The binder covered a surface of the DUF2199 domain-containing protein from Roseibium made up of a short helix, the loops around it and a nearby strand. The design was a 69-residue minibinder. All structures and changes in binding described here came from computational prediction rather than experiment.

Target sequence: MPQEAEVFSFVCNCCGKEHVGIPAYGYDMPVDYFDIPVMDRGKRAVLGTDTCVIDRERYYIKGILDIPIVGYDEPITWGLWAKVTEADYAQYRKLLGLDGSAFQATGKIDVTMPGYNELDKAGQTYALRCDLVGQPVGLRPRILLHPVSHRLFVDCSLGVSPERASELIAFMPH

Starting binder: MDKITFTLVKKDKESKKYKYYKITLNISLEEFLDYIAEIFADKLSEEELKSPKFKEMIKELFEELKEEQ

This is the structural model for those sequences.
Amino acid sequence: MPQEAEVFSFVCNCCGKEHVGIPAYGYDMPVDYFDIPVMDRGKRAVLGTDTCVIDRERYYIKGILDIPIVGYDEPITWGLWAKVTEADYAQYRKLLGLDGSAFQATGKIDVTMPGYNELDKAGQTYALRCDLVGQPVGLRPRILLHPVSHRLFVDCSLGVSPERASELIAFMPH
Amino acid sequence: MDKITFTLVKKDKESKKYKYYKITLNISLEEFLDYIAEIFADKLSEEELKSPKFKEMIKELFEELKEEQ
Repeated sequence: MPQEAEVFSFVCNCCGKEHVGIPAYGYDMPVDYFDIPVMDRGKRAVLGTDTCVIDRERYYIKGILDIPIVGYDEPITWGLWAKVTEADYAQYRKLLGLDGSAFQATGKIDVTMPGYNELDKAGQTYALRCDLVGQPVGLRPRILLHPVSHRLFVDCSLGVSPERASELIAFMPH
Repeated sequence: MDKITFTLVKKDKESKKYKYYKITLNISLEEFLDYIAEIFADKLSEEELKSPKFKEMIKELFEELKEEQ
């Protein structure tokens, strides 16, 4: 008799109901954009679904970062913003709507993830170094952290317990 | 000795996709710290691996991943 597969579930902070399946969540904007006074955003920045430019000199791309869940076949998938160079941003723009598999960039994480800033401000996810690795058409780049003694890197490398996965999901930005 | 289950994530060089390996061990925290130091030996400096901050992080992970009695 084959064993029944385990099914991930969690309690949603928004509605209080139990949900089945592993969610995928994304941040709406880079922290650098959030920090712009609301009345200045129109003059200083252009925020799209997958791209952001601030002051015509700072460039951001949205990618996905996977955190494995121990015992499950699918990870938590996070939509995160990374700051990149102007040159890499320009190359990314040329590939929009096309096969992005050859795209590669280095960047810095530009979100603060609840559950990963527990020890002090130096432990925040903001500015962690990463690579962005492009994917086929219609898929966001994968975000791969550079090695660092940070819990996010450890979790990406070794996975999280189902219980911790539920806690992280409960922090979901809405 | 505790029973602990974790994932090793390995990037396949040819496909650039991640492969996930489930690892289950009966192991002490001290042995787990040594094992993790070996896994990350080519990625983190010896100073980082020996730091109290890193060891506390791995201890928290160990407590999260061990099976409840």

The binder's first and third helices lay against the target helix bearing R151, F153, V154, S157 and L158. Its first strand hydrogen-bonded to the backbone of target S157 and L158 and reached P68 and V70. Each candidate was compared with its parent, the best design up to that point.

## Candidate 1: E48I

Binder E48, in the second helix, only grazed target S149. With isoleucine there, the candidate ranked far worse.

I48 grazed the same serine. Binder K22 gained contact with target Q3, while binder F6 left target L158 and F54 left S149. Removing a charge without burying the new hydrophobic group may have been costly, but the contacts did not explain so large a drop.

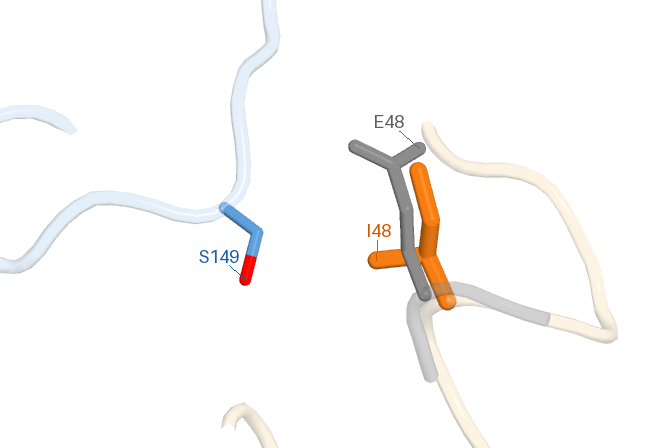
E48I beside target S149, with the old side chain in gray, the new one in orange and target residues in blue. Here and below, any dashes link polar atoms that lie close in one sampled model; the discussion ignores those that don't recur across predictions.

## Candidate 2: T7N/K43R/L65N

Binder T7 rested on target P68 and made a backbone hydrogen bond with L158. Binder K43, in a loop, lay against target P147, and L65, in the third helix, against S161. Together the replacements ranked worse.

N7 and R43 kept the old contacts, whereas N65 only brushed target V70, V160 and S161. Asparagine generally suits strands less well than threonine, which may have mattered at position 7, but no replacement was tested alone.

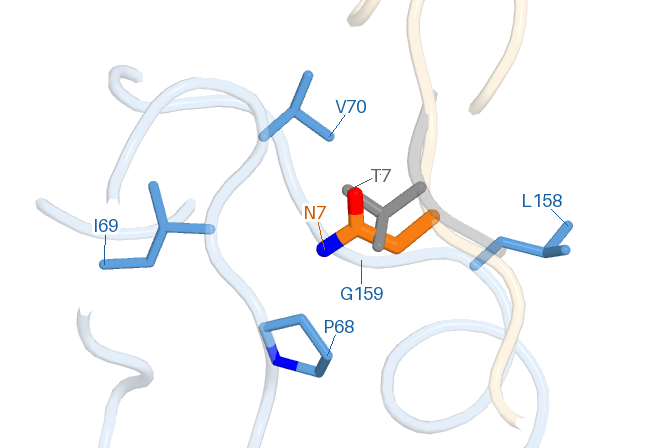
T7N among target P68, I69, V70, L158 and G159.

## Candidate 3: I36F

In the binder's first helix, I36 sat against target L158. The phenylalanine version ranked far worse.

It could not be placed reliably on the target. Binder F6, F40 and L61 already surrounded L158, so there was probably no room for another ring.

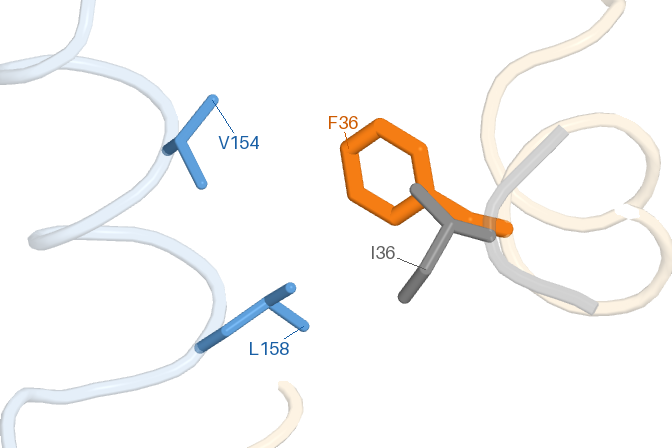
I36F near target V154 and L158.

## Candidate 4: F6I/E60F/E64M

Binder F6 touched target L158 from the first strand, while E60 and E64 formed salt bridges with target R151 from the third helix. This combination ranked far worse than the parent.

No dependable binding arrangement emerged. Leaving the arginine without its acidic partners was a plausible cause, although F6I could also have contributed.

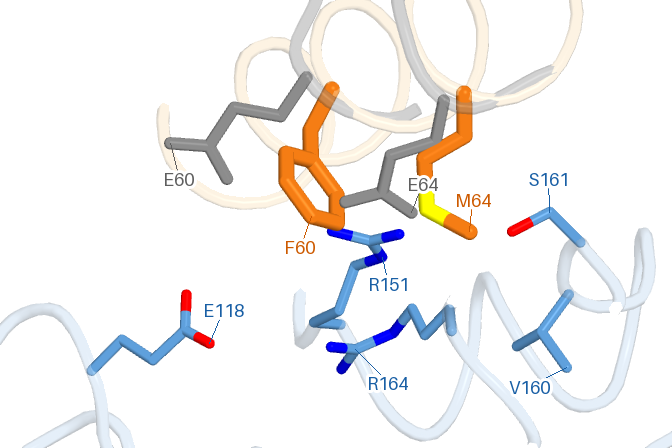
E60F/E64M laid onto the parent's pose, with target E118, R151, V160, S161 and R164.

## Candidate 5: V9T

Binder V9, in the first strand, leaned on target S157 and was hydrogen-bonded to it backbone to backbone. Threonine left the ranking about the same, and the parent was kept.

T9 made only glancing contact with target P68, C156 and S157. Its similar branched shape and preference for strands may explain why it was tolerated.

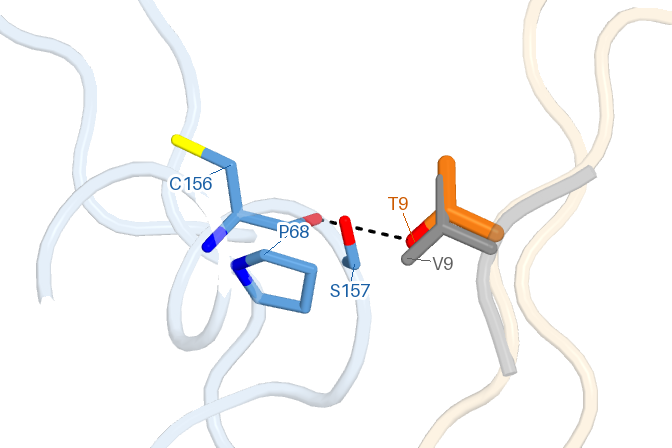
V9T next to target P68, C156 and S157.

## Candidate 6: E64T

This replacement altered just one of the binder glutamates paired with target R151. It ranked far worse.

The predicted placement was uncertain, as in candidate 4, even though E60 remained. Threonine is short, uncharged and poorly suited to helices. Both results were consistent with a need for glutamate's charge and reach at position 64.

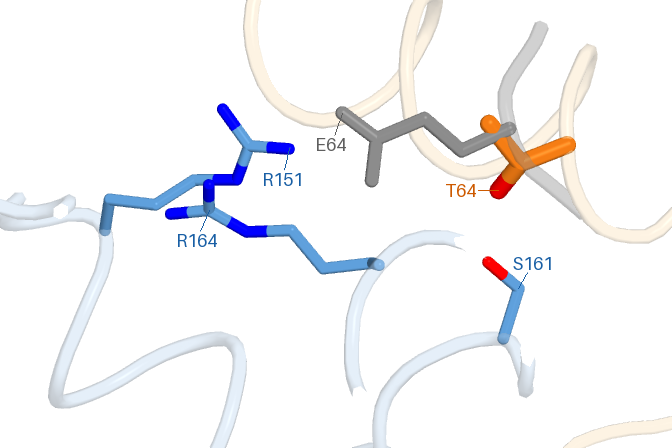
E64T with target R151, S161 and R164.

## Candidate 7: M57Y

From the third helix, binder M57 lay across target H150, R151 and V154. Tyrosine in its place ranked far worse.

Y57 kept H150 and R151 but lost V154, which binder F54 now touched, and binder E48 settled against target S149. A broad, rigid ring probably fitted this site less well than an aliphatic chain.

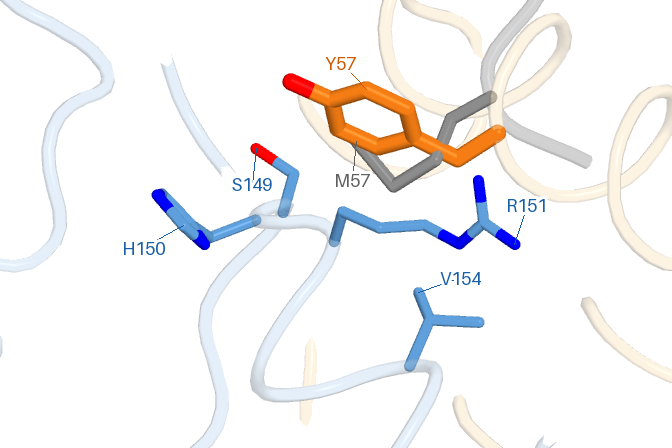
M57Y against target S149, H150, R151 and V154.

## Candidate 8: F54L

Binder F54, a turn earlier in that helix, rested on target S149. The leucine candidate ranked worse.

L54 scarcely reached target S149 and V154, and binder M57 picked up contact with S149. The smaller side chain may have filled this edge of the interface less completely.

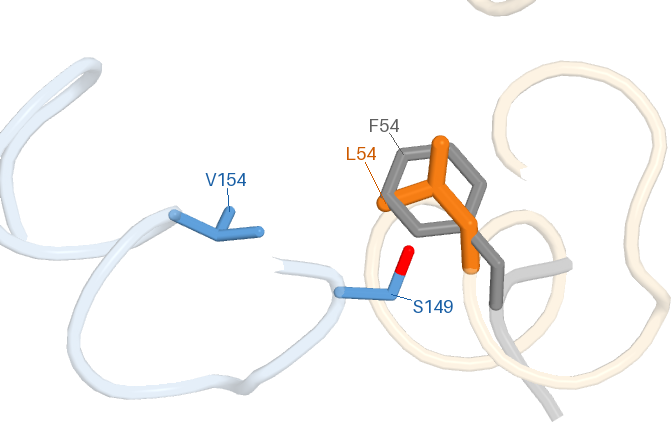
F54L beside target S149 and V154.

## Candidate 9: L8F/Y18L/M57E

Binder L8 skimmed target S157 and L158, Y18 in the second strand lay on L144, and M57 covered H150, R151 and V154. The three replacements together ranked far worse.

The position of the binder became too uncertain for contacts to be read. A charge beside hydrophobic V154, crowding at position 8 or the loss of the tyrosine ring could each have been responsible.

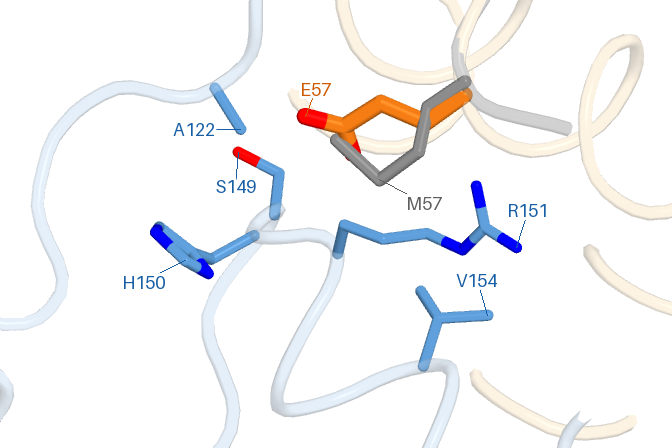
M57E with target A122, S149, H150, R151 and V154.

## Candidate 10: L8I/Y20R/I58V

Binder L8 lightly touched target S157 and L158, Y20 in the second strand sat on P68, and I58 in the third helix met V154. The result ranked far worse, so the starting design remained the parent.

I8 behaved much like leucine. R20 kept target P68, reached P75 and hydrogen-bonded to the backbone of D73. V58, however, had no lasting contact with the target, and binder F54 left S149. Uncovering V154 may have outweighed the arginine's additions, though the effects were not separated.

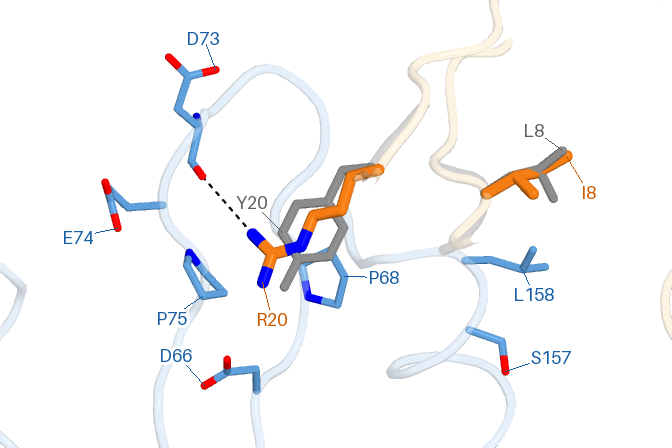
Y20R and L8I with target D66, P68, D73, E74, P75, S157 and L158.

## Candidate 11: K11D

Binder K11, in the first strand, had no persistent partner on the target. Reversing its charge made little difference to the ranking, and the replacement was not carried forward.

D11 just reached target L144, a leucine to which a short acidic side chain had little to offer. Binder F54 again left S149, suggesting that this contact alone was not decisive.

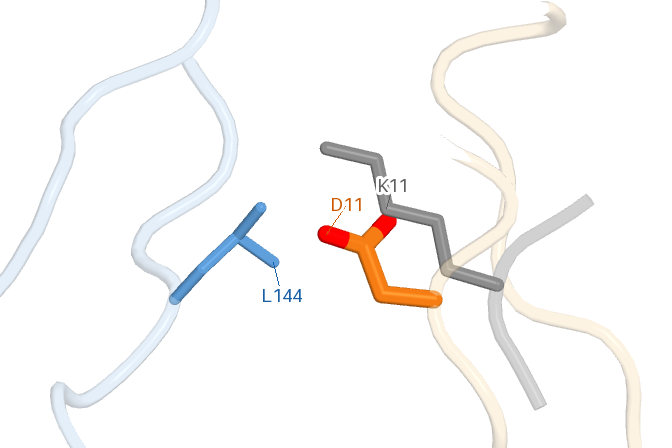
K11D near target L144.

## Candidate 12: I36V

Binder I36, which contacted target L158, was shortened by one carbon. The candidate ranked about level with the parent, which stayed in place.

V36 only brushed L158. Taken with candidate 3, this suggested that the site tolerated a small gap much more readily than added bulk.

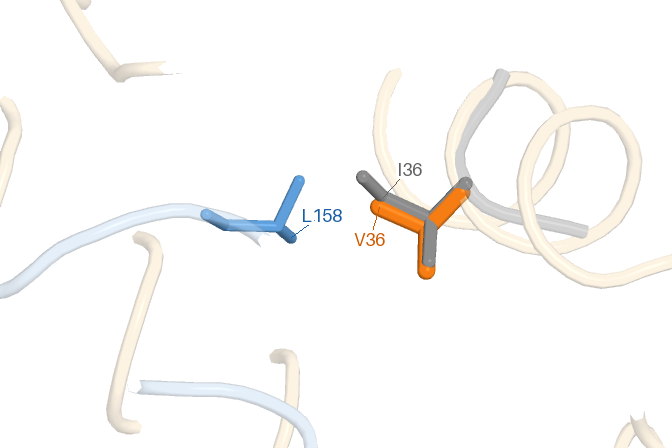
I36V beside target L158.

## Candidate 13: K11Y/P52E/L65N

Neither binder K11 nor P52, in the third helix, held a steady contact with the target, while L65 lay on target S161. The candidate ranked better and became the parent, with all three replacements.

Y11 settled onto target R142 and L144, E52 stayed clear of the target, and N65 grazed V70 and S161. Around target S149, binder E48 and M57 gained contact, K53 hydrogen-bonded to the backbone, and F54 withdrew.

A tyrosine ring can cover both a leucine and an arginine's hydrocarbon stem, making K11Y a plausible contributor, though it was not isolated. L65N had also appeared in candidate 2, which ranked worse, so its own effect was unclear.

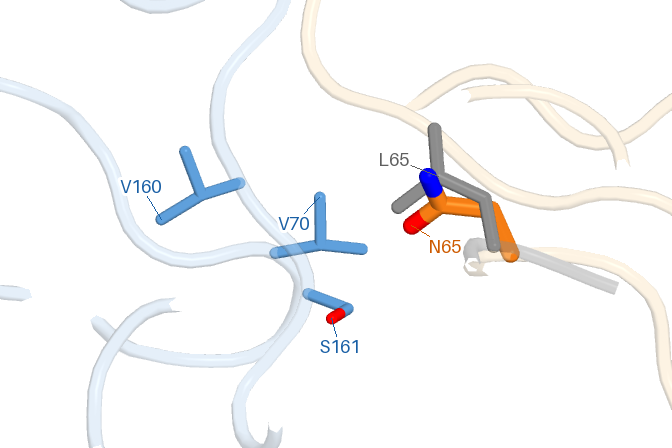
L65N with target V70, V160 and S161.

## Candidate 14: M57I

In the new parent, binder M57 touched target S149, H150 and R151. Isoleucine ranked better and was carried forward.

I57 covered target H150, R151 and V154, and binder F54 returned to S149. On the strands, binder T5, T7 and Y18 lost their packing against target V70, P68 and L144, respectively. A compact, branched hydrocarbon probably fitted against V154 more snugly than flexible methionine, while avoiding the bulk of tyrosine and the charge of glutamate.

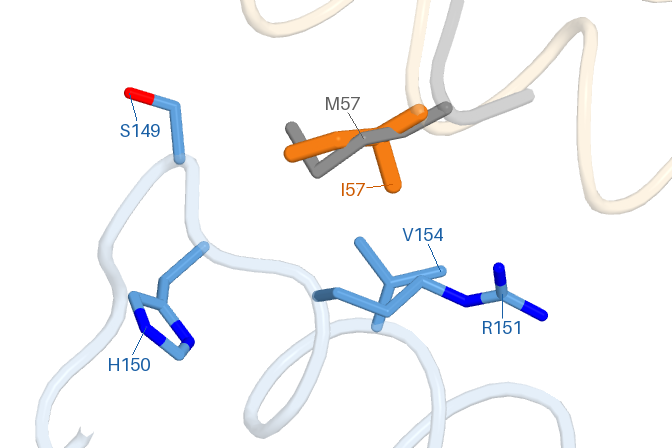
M57I against target S149, H150, R151 and V154.

## Candidate 15: T7L

Binder T7 now held only its backbone hydrogen bond to target L158. With leucine, the design ranked better, and the replacement was kept.

L7 preserved that bond and nestled against target P68, V70 and G159. Binder T5 regained V70, although binder F6 lost target L158 and Y18 lost D66. Leucine likely covered this nonpolar patch better than the smaller, polar threonine or asparagine could.

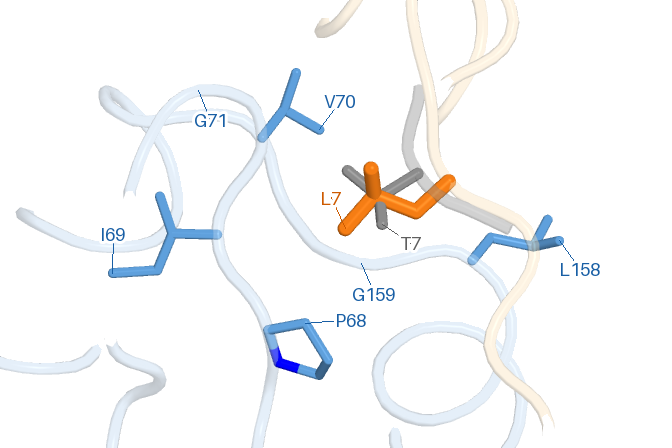
T7L among target P68, I69, V70, G71, L158 and G159.

## The resulting design

Candidate 15 was the best overall, carrying T7L/K11Y/P52E/M57I/L65N. It ranked far better than the starting binder, and its interface was predicted with confidence.

Final binder: MDKITFLLVKYDKESKKYKYYKITLNISLEEFLDYIAEIFADKLSEEELKSEKFKEIIKELFEENKEEQ

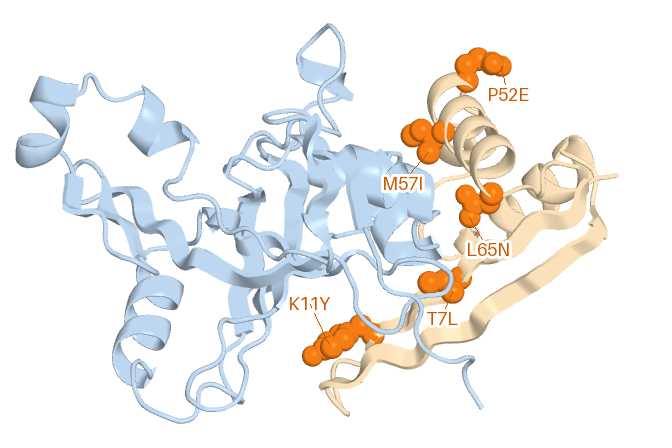
The whole final complex, with the target in pale blue, the binder in pale orange and the side chains that differ from the start as orange spheres.

## What the predictions favored

The predictions favored closely fitted hydrophobic side chains along the target helix. Binder I36, F40 and L61 enclosed target L158, and I57 and I58 covered V154. Isoleucine or valine served at position 36, and isoleucine did best at 57. At the adjoining target loop, phenylalanine was preferred to leucine at binder position 54, while K43 and L44 lay against target P147.

Target R151 appeared to want acidic partners, supplied by binder E60 and E64, with the clearer evidence for E64. On the strand side, the predictions favored leucine at binder position 7, over target P68 and V70, alongside backbone hydrogen bonds from positions 7 and 9 to target L158 and S157. Binder Y11 on target L144 was promising, but was supported only as part of a combination.

The replacements to avoid, on these predictions, were aromatic rings at binder positions 36 and 57, loss of the glutamate at 64, and isoleucine in place of the glutamate at 48.